# Designing a nanobody against a DUF6878 protein

The target is a DUF6878 domain-containing protein from Rhodobacterales, or possibly one domain of it.

Target sequence: MDLSDINTRMEQMARERKEQLKAVRTTMLGVLREAGVTQIEASYDGYGDSGNVNDVIIKPKGSKLNAEQDKRLKDFLWDVPYSLHPGFEINEGGYGEVIWDVLEDKIDVSHVARFVDTDHYDHEDV

Starting nanobody, numbered sequentially: EVQLVESGGGVVQPGGSLRLSCVASRIEDGLGNMAWYRQTPGNQRDWLATISSLGLTFYADSVKGRFTVSRDNAKNTVYLQMNSLRPEDTALYYCRDPSNGYWGQGTLVTVSS

The predicted pose of the binder on its target:
Amino acid sequence: MDLSDINTRMEQMARERKEQLKAVRTTMLGVLREAGVTQIEASYDGYGDSGNVNDVIIKPKGSKLNAEQDKRLKDFLWDVPYSLHPGFEINEGGYGEVIWDVLEDKIDVSHVARFVDTDHYDHEDV
Amino acid sequence: EVQLVESGGGVVQPGGSLRLSCVASRIEDGLGNMAWYRQTPGNQRDWLATISSLGLTFYADSVKGRFTVSRDNAKNTVYLQMNSLRPEDTALYYCRDPSNGYWGQGTLVTVSS
Repeated sequence: MDLSDINTRMEQMARERKEQLKAVRTTMLGVLREAGVTQIEASYDGYGDSGNVNDVIIKPKGSKLNAEQDKRLKDFLWDVPYSLHPGFEINEGGYGEVIWDVLEDKIDVSHVARFVDTDHYDHEDV
Repeated sequence: EVQLVESGGGVVQPGGSLRLSCVASRIEDGLGNMAWYRQTPGNQRDWLATISSLGLTFYADSVKGRFTVSRDNAKNTVYLQMNSLRPEDTALYYCRDPSNGYWGQGTLVTVSS
């Protein structure tokens, strides 16, 4: 298999991953709407090698998912920014917020990638 | 707390293949997200591949088309199939939950000409 064939298969794998994420989204959307959910807000932070989804806020309050649905929601909310920035947890990491307008089925991601910068100071004859 | 053990490393010729395993124990809620990383002496760890709890797979550009990550939830195990190995793939390989941050001892892969 030459490099051209490898690139073609990699493009197919990327399309299949996108389709898989969309399928999970469609299933989760149905669950959320059936539970009366209108909006999801979640934050995530990959600093310290911990890319957890934190502070999931489900609106309106009192909309209830069972434990399995909650876990699946968190898993999906992690996959979304990860699909945009795979490997964001390593090194300096990244953080952000996911907002899912369930009524309109619109997901917005705000992602911040961290990096290290340096300041240089010279001190002579101290 | 989940405990992860890497295995399957060894010495292989360029162009060869190896299959790494990552076995998890102390799991309460099923196997979560899992990722593979590697490190060479004097360098930072590199991310290689991730398989999410929902089964989505992600690959770094350096390994796309050569490495395949997979999972067997019944065995609480994640695999890294490495094909078309090159000398630059020589490294200590780690698996880890990218959400939880615990590093194991790793498994050594040596690709020698």

All structures here are modelled, and their effects on binding are predicted rather than measured.

## Around the target's W78 and Y82

What does N33→R/P98→I do? The nanobody's N33, in CDR1, rests against target W78. Its P98, in CDR3, touches target W78 and E89 and pairs backbones with G51.

Prediction: Computed binding goes up. R33 still meets W78 and adds hydrogen bonds to target N52 and the G51 backbone, probably thanks to its longer reach. I98 keeps the backbone pairing and lies against target S50 and E89. Either substitution could be responsible. Both enter the template, the best design so far, which changes only when outperformed.

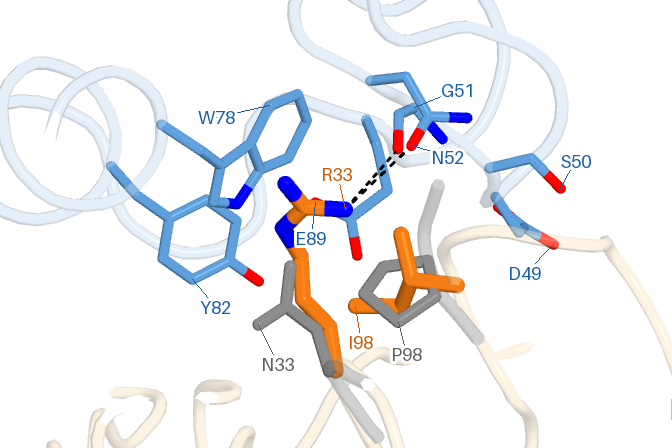
N33→R/P98→I near target G51, N52, W78 and E89, with old side chains gray, new ones orange and target residues blue. These views use one predicted model apiece and draw its polar contacts as dashes; the description keeps to bonds found in a majority of the models.

How does T50→A fare? The nanobody's T50, in CDR2, packs against target Y82 and hydrogen-bonds to it.

Prediction: This design outperforms in silico and becomes the template. A50 keeps the packing without the hydrogen bond, suggesting that a small nonpolar group suits this spot beside the ring.

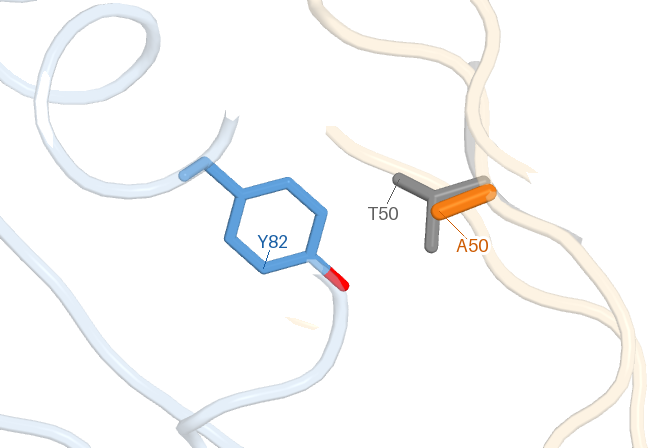
T50→A beside target Y82.

What about T57→P/F58→Y, also in CDR2? T57 only grazes target R17, while F58 lies against target R17, Y82, S83 and P86.

Prediction: The pair is expected to help and joins the template. P57 settles against R17 and may stiffen the backbone. Y58 retains the ring's contacts and adds a hydrogen bond to target D79. This design cannot separate their contributions.

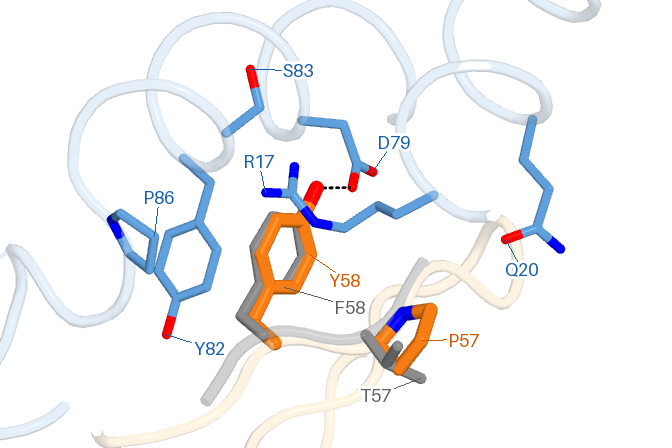
T57→P/F58→Y with target R17, D79, Y82, S83 and P86.

## Along the target's D75 and D79

What happens with L54→Y/I98→Y? In CDR2, L54 touches target V24, R72, D75, F76 and D79. In CDR3, I98 meets target S50, G51 and E89.

Prediction: Computed binding drops sharply, so the template stays. Y54 hydrogen-bonds to D79 but leaves R72 and F76, while Y98 trades S50 for target W78 and Y82. One or both rings may be too bulky.

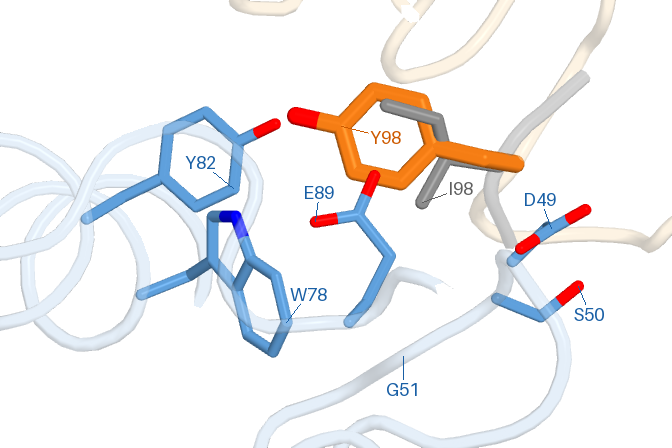
I98→Y near target S50, G51, W78, Y82 and E89.

How about S53→Y? This CDR2 serine sits against target D75.

Prediction: The design is less likely to bind, by the model. Y53 keeps D75 and reaches target K71, but the nanobody's L54 loses target D79 and its L56 loses R17. The larger side chain probably nudges the loop out of position.

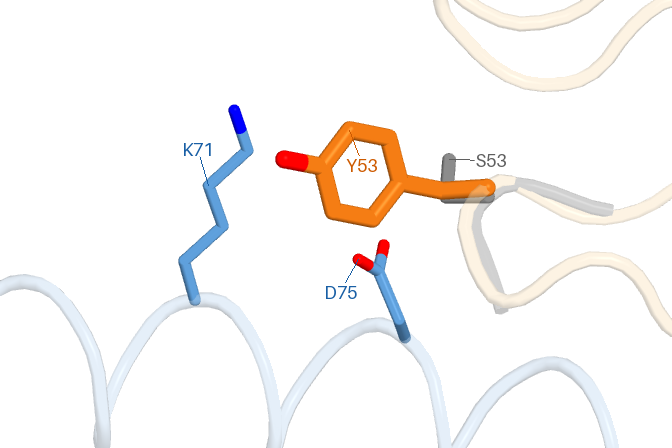
S53→Y with target K71 and D75.

What does Y58→L do? The tyrosine contacts target R17, Y82, S83 and P86 and hydrogen-bonds to D79.

Prediction: It underperforms badly in silico. Leucine touches the same patch but cannot bond to D79, and the nanobody's L54 and P57 also lose contacts. The site appears to want a flat ring with a polar tip.

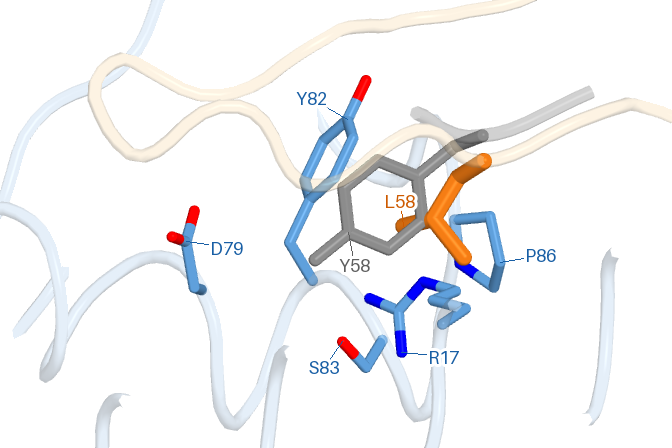
Y58→L among target R17, D79, Y82, S83 and P86.

## Flanking positions in CDR2 and CDR3

How does Y59→E/G101→E fare? Y59, in CDR2, leans on target M13, while G101, in CDR3, just brushes target S50.

Prediction: The pair is expected to hurt. E59 hardly reaches M13 or target R17, and E101 only skims target G48, D49 and S50. Lost packing on methionine or negative charge near D49 could be the cause.

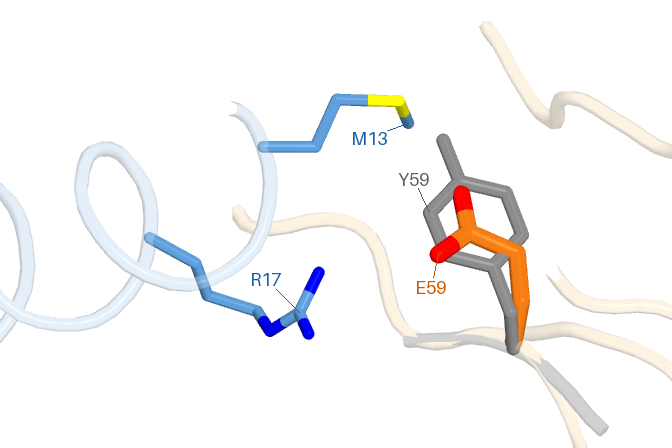
Y59→E beside target M13 and R17.

What about A50→L/I98→Y? The nanobody's A50 touches target Y82, and its I98 meets target S50, G51 and E89.

Prediction: Computed binding goes down. L50 still touches only Y82. Y98 hydrogen-bonds to E89 but gives up the backbone bonds to S50 and G51. Crowding is plausible, though neither substitution is tested alone.

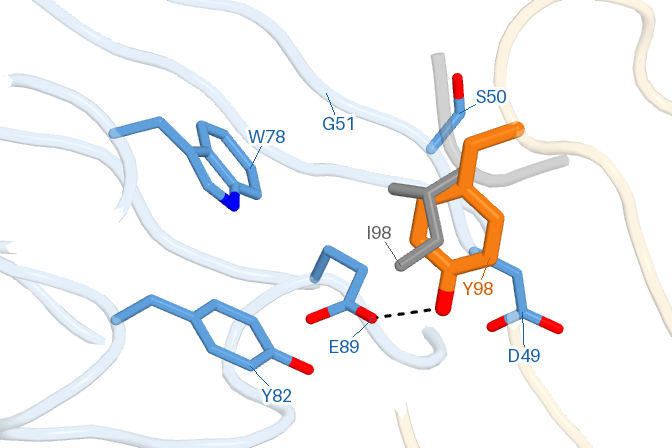
I98→Y with target D49, S50, G51 and E89.

What follows from P57→I? The CDR2 proline rests on target R17.

Prediction: This substitution is predicted to diminish binding. I57 swaps that packing for a backbone hydrogen bond to R17, and the nanobody's L54 loses target D79. Proline may help by holding CDR2 in shape.

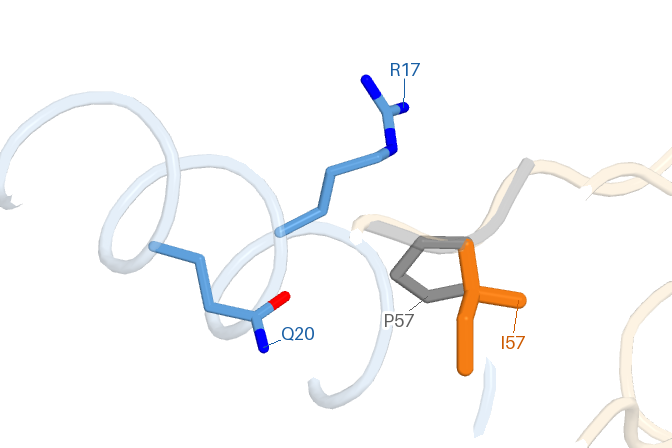
P57→I near target R17 and Q20.

And S99→G? This CDR3 serine hydrogen-bonds to target N52 through both backbone and side chain.

Prediction: Computed binding is essentially unchanged, and the template keeps S99. Glycine preserves the backbone bond, so the hydroxyl seems to add little.

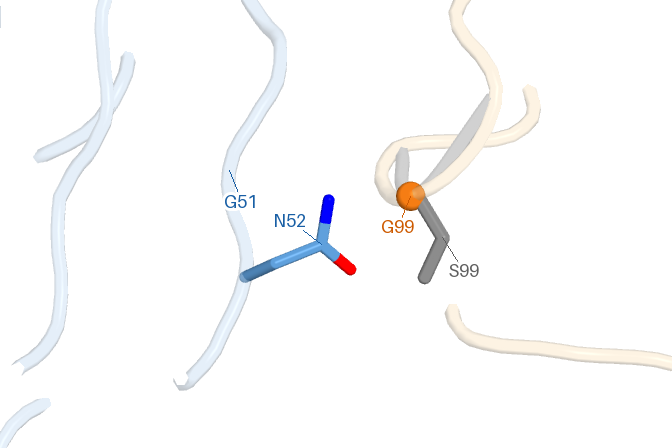
S99→G beside target G51 and N52.

## CDR2 and the target's helices

What does L54→N do? The leucine lies among target V24, R72, D75, F76 and D79.

Prediction: The design is about as likely to bind, by the model, and L54 stays. N54 keeps V24 and hydrogen-bonds to D79 and, through its backbone, to target Q20. These polar contacts may offset the lost packing.

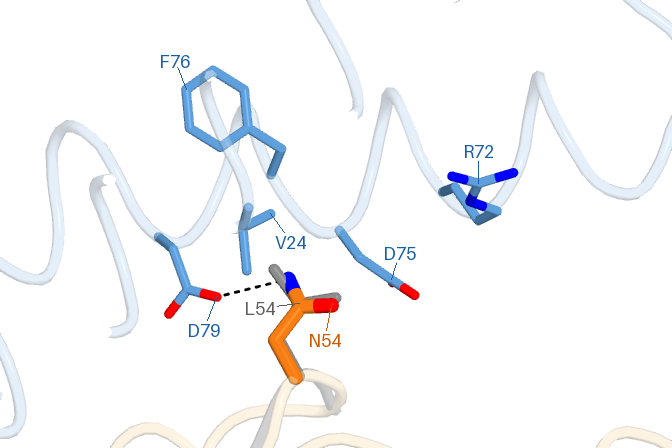
L54→N with target V24, R72, D75, F76 and D79.

How does S53→N/I98→H fare? The nanobody's S53 touches target D75, and its I98 meets target S50, G51 and E89.

Prediction: It draws level in silico and is not adopted. N53 hydrogen-bonds to D75. H98 keeps the backbone bonds and adds hydrogen bonds to E89 and the backbone of target D49. Meanwhile the nanobody's S99 loses its bonds to target N52, so gains and losses may cancel.

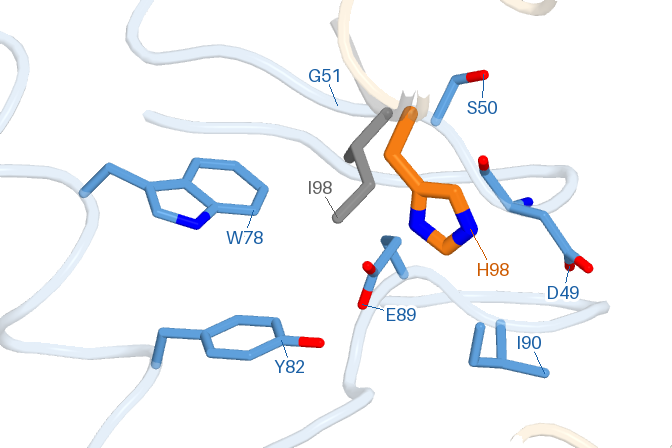
I98→H near target D49, S50, G51 and E89.

What happens with Y58→V/G101→L? Y58 spans target R17, Y82, S83 and P86 and bonds to D79, while G101 scarcely reaches target S50.

Prediction: The pair is expected to hurt greatly. L101 now packs against S50, but V58 loses S83 and the D79 bond. Given the result with Y58→L, the missing tyrosine is the likelier cause.

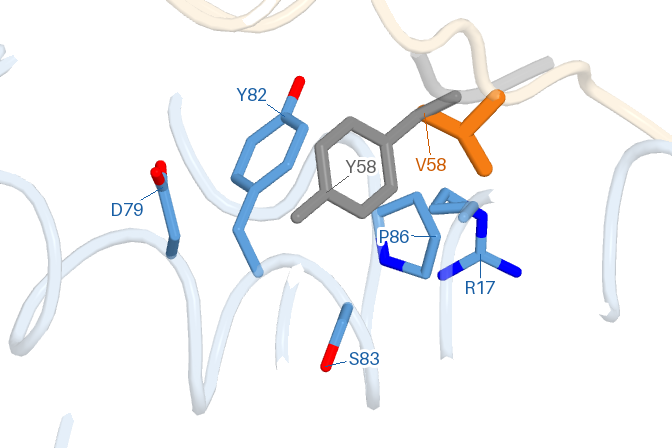
Y58→V among target R17, D79, Y82, S83 and P86.

What about L54→Y/L56→P? L54 touches target V24, R72, D75, F76 and D79. L56, also in CDR2, lies against target R17, Q20, L21 and D79.

Prediction: Computed binding falls steeply. Y54 shifts toward target E68 and K71, leaving V24, F76 and D79. P56 also loses D79, as does the nanobody's Y58. Either substitution might distort the loop, pulling it off that aspartate.

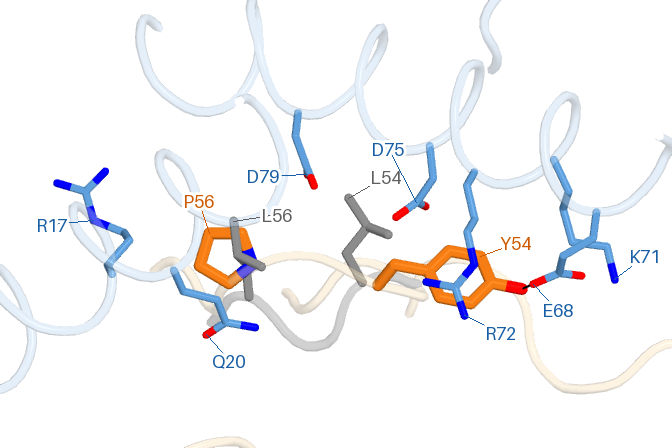
L54→Y/L56→P with target R17, Q20, E68, K71, D75 and D79.

## CDR3 at the target's D49 and E89

What does I98→K do? The isoleucine packs against target S50 and E89, with backbone bonds to S50 and G51.

Prediction: It underperforms in silico. K98 forms a salt bridge with E89 and a hydrogen bond to target Y82, but the G51 pairing disappears, along with the bonds from the nanobody's S99 to target N52. The charge pair apparently cannot make up for them.

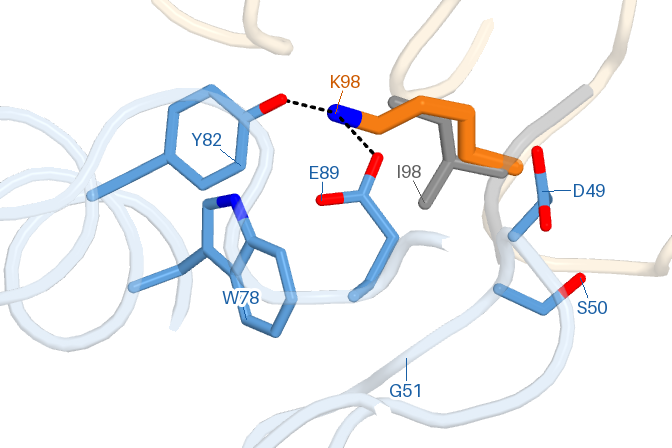
I98→K near target S50, G51, Y82 and E89.

How does R96→E/I98→L fare? R96, in CDR3, lies against target D49 and hydrogen-bonds to S50 and the G48 and D49 backbone. I98 meets target S50, G51 and E89.

Prediction: Computed binding holds steady, so the template stands. L98 keeps the G51 pairing and adds target W78. E96 loses arginine's hydrogen bonds and puts negative charge beside D49. The contacts don't readily explain the tie.

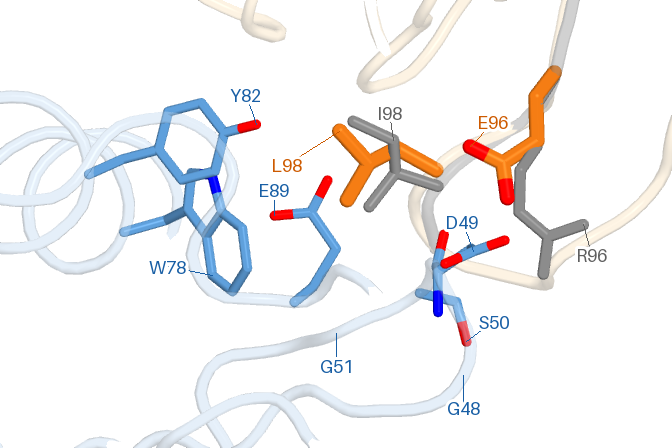
R96→E/I98→L with target G48, D49, S50, G51, W78 and E89.

## The whole interface

The best design carries N33→R/T50→A/T57→P/F58→Y/P98→I. It is predicted to bind far better than the starting nanobody, and its modelled interface is a confident one.

Final sequence: EVQLVESGGGVVQPGGSLRLSCVASRIEDGLGRMAWYRQTPGNQRDWLAAISSLGLPYYADSVKGRFTVSRDNAKNTVYLQMNSLRPEDTALYYCRDISNGYWGQGTLVTVSS

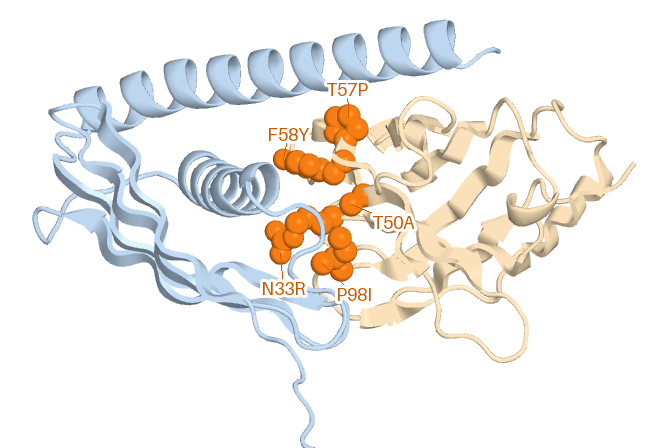
The final complex, with the target pale blue, the nanobody pale orange and the side chains that differ from the start as orange spheres.

Against the target's helices, the predictions favor a well-fitted CDR2. The clearest preference is for tyrosine at nanobody position 58, covering target R17, Y82, S83 and P86 while bonding to D79. Around it they favor alanine at 50, proline at 57 and a modest side chain at 53. Position 54 accepts leucine or asparagine. L56 and Y59 are sensible to keep, though each is replaced only as part of a pair.

At the target's D49 to N52 stretch, the predictions favor arginine at nanobody position 33 together with isoleucine at 98, whose backbone pairs with target G51. Leucine and histidine at 98 also keep that pairing and appear tolerated, each alongside another substitution. Positions 96 and 99 seem more forgiving.

The predictions argue against leucine or valine at 58, tyrosine at 53, isoleucine at 57 and lysine at 98. On evidence from pairs alone, they also discourage tyrosine at 54 or 98. A new hydrogen bond or salt bridge is not expected to help if it costs the existing fit.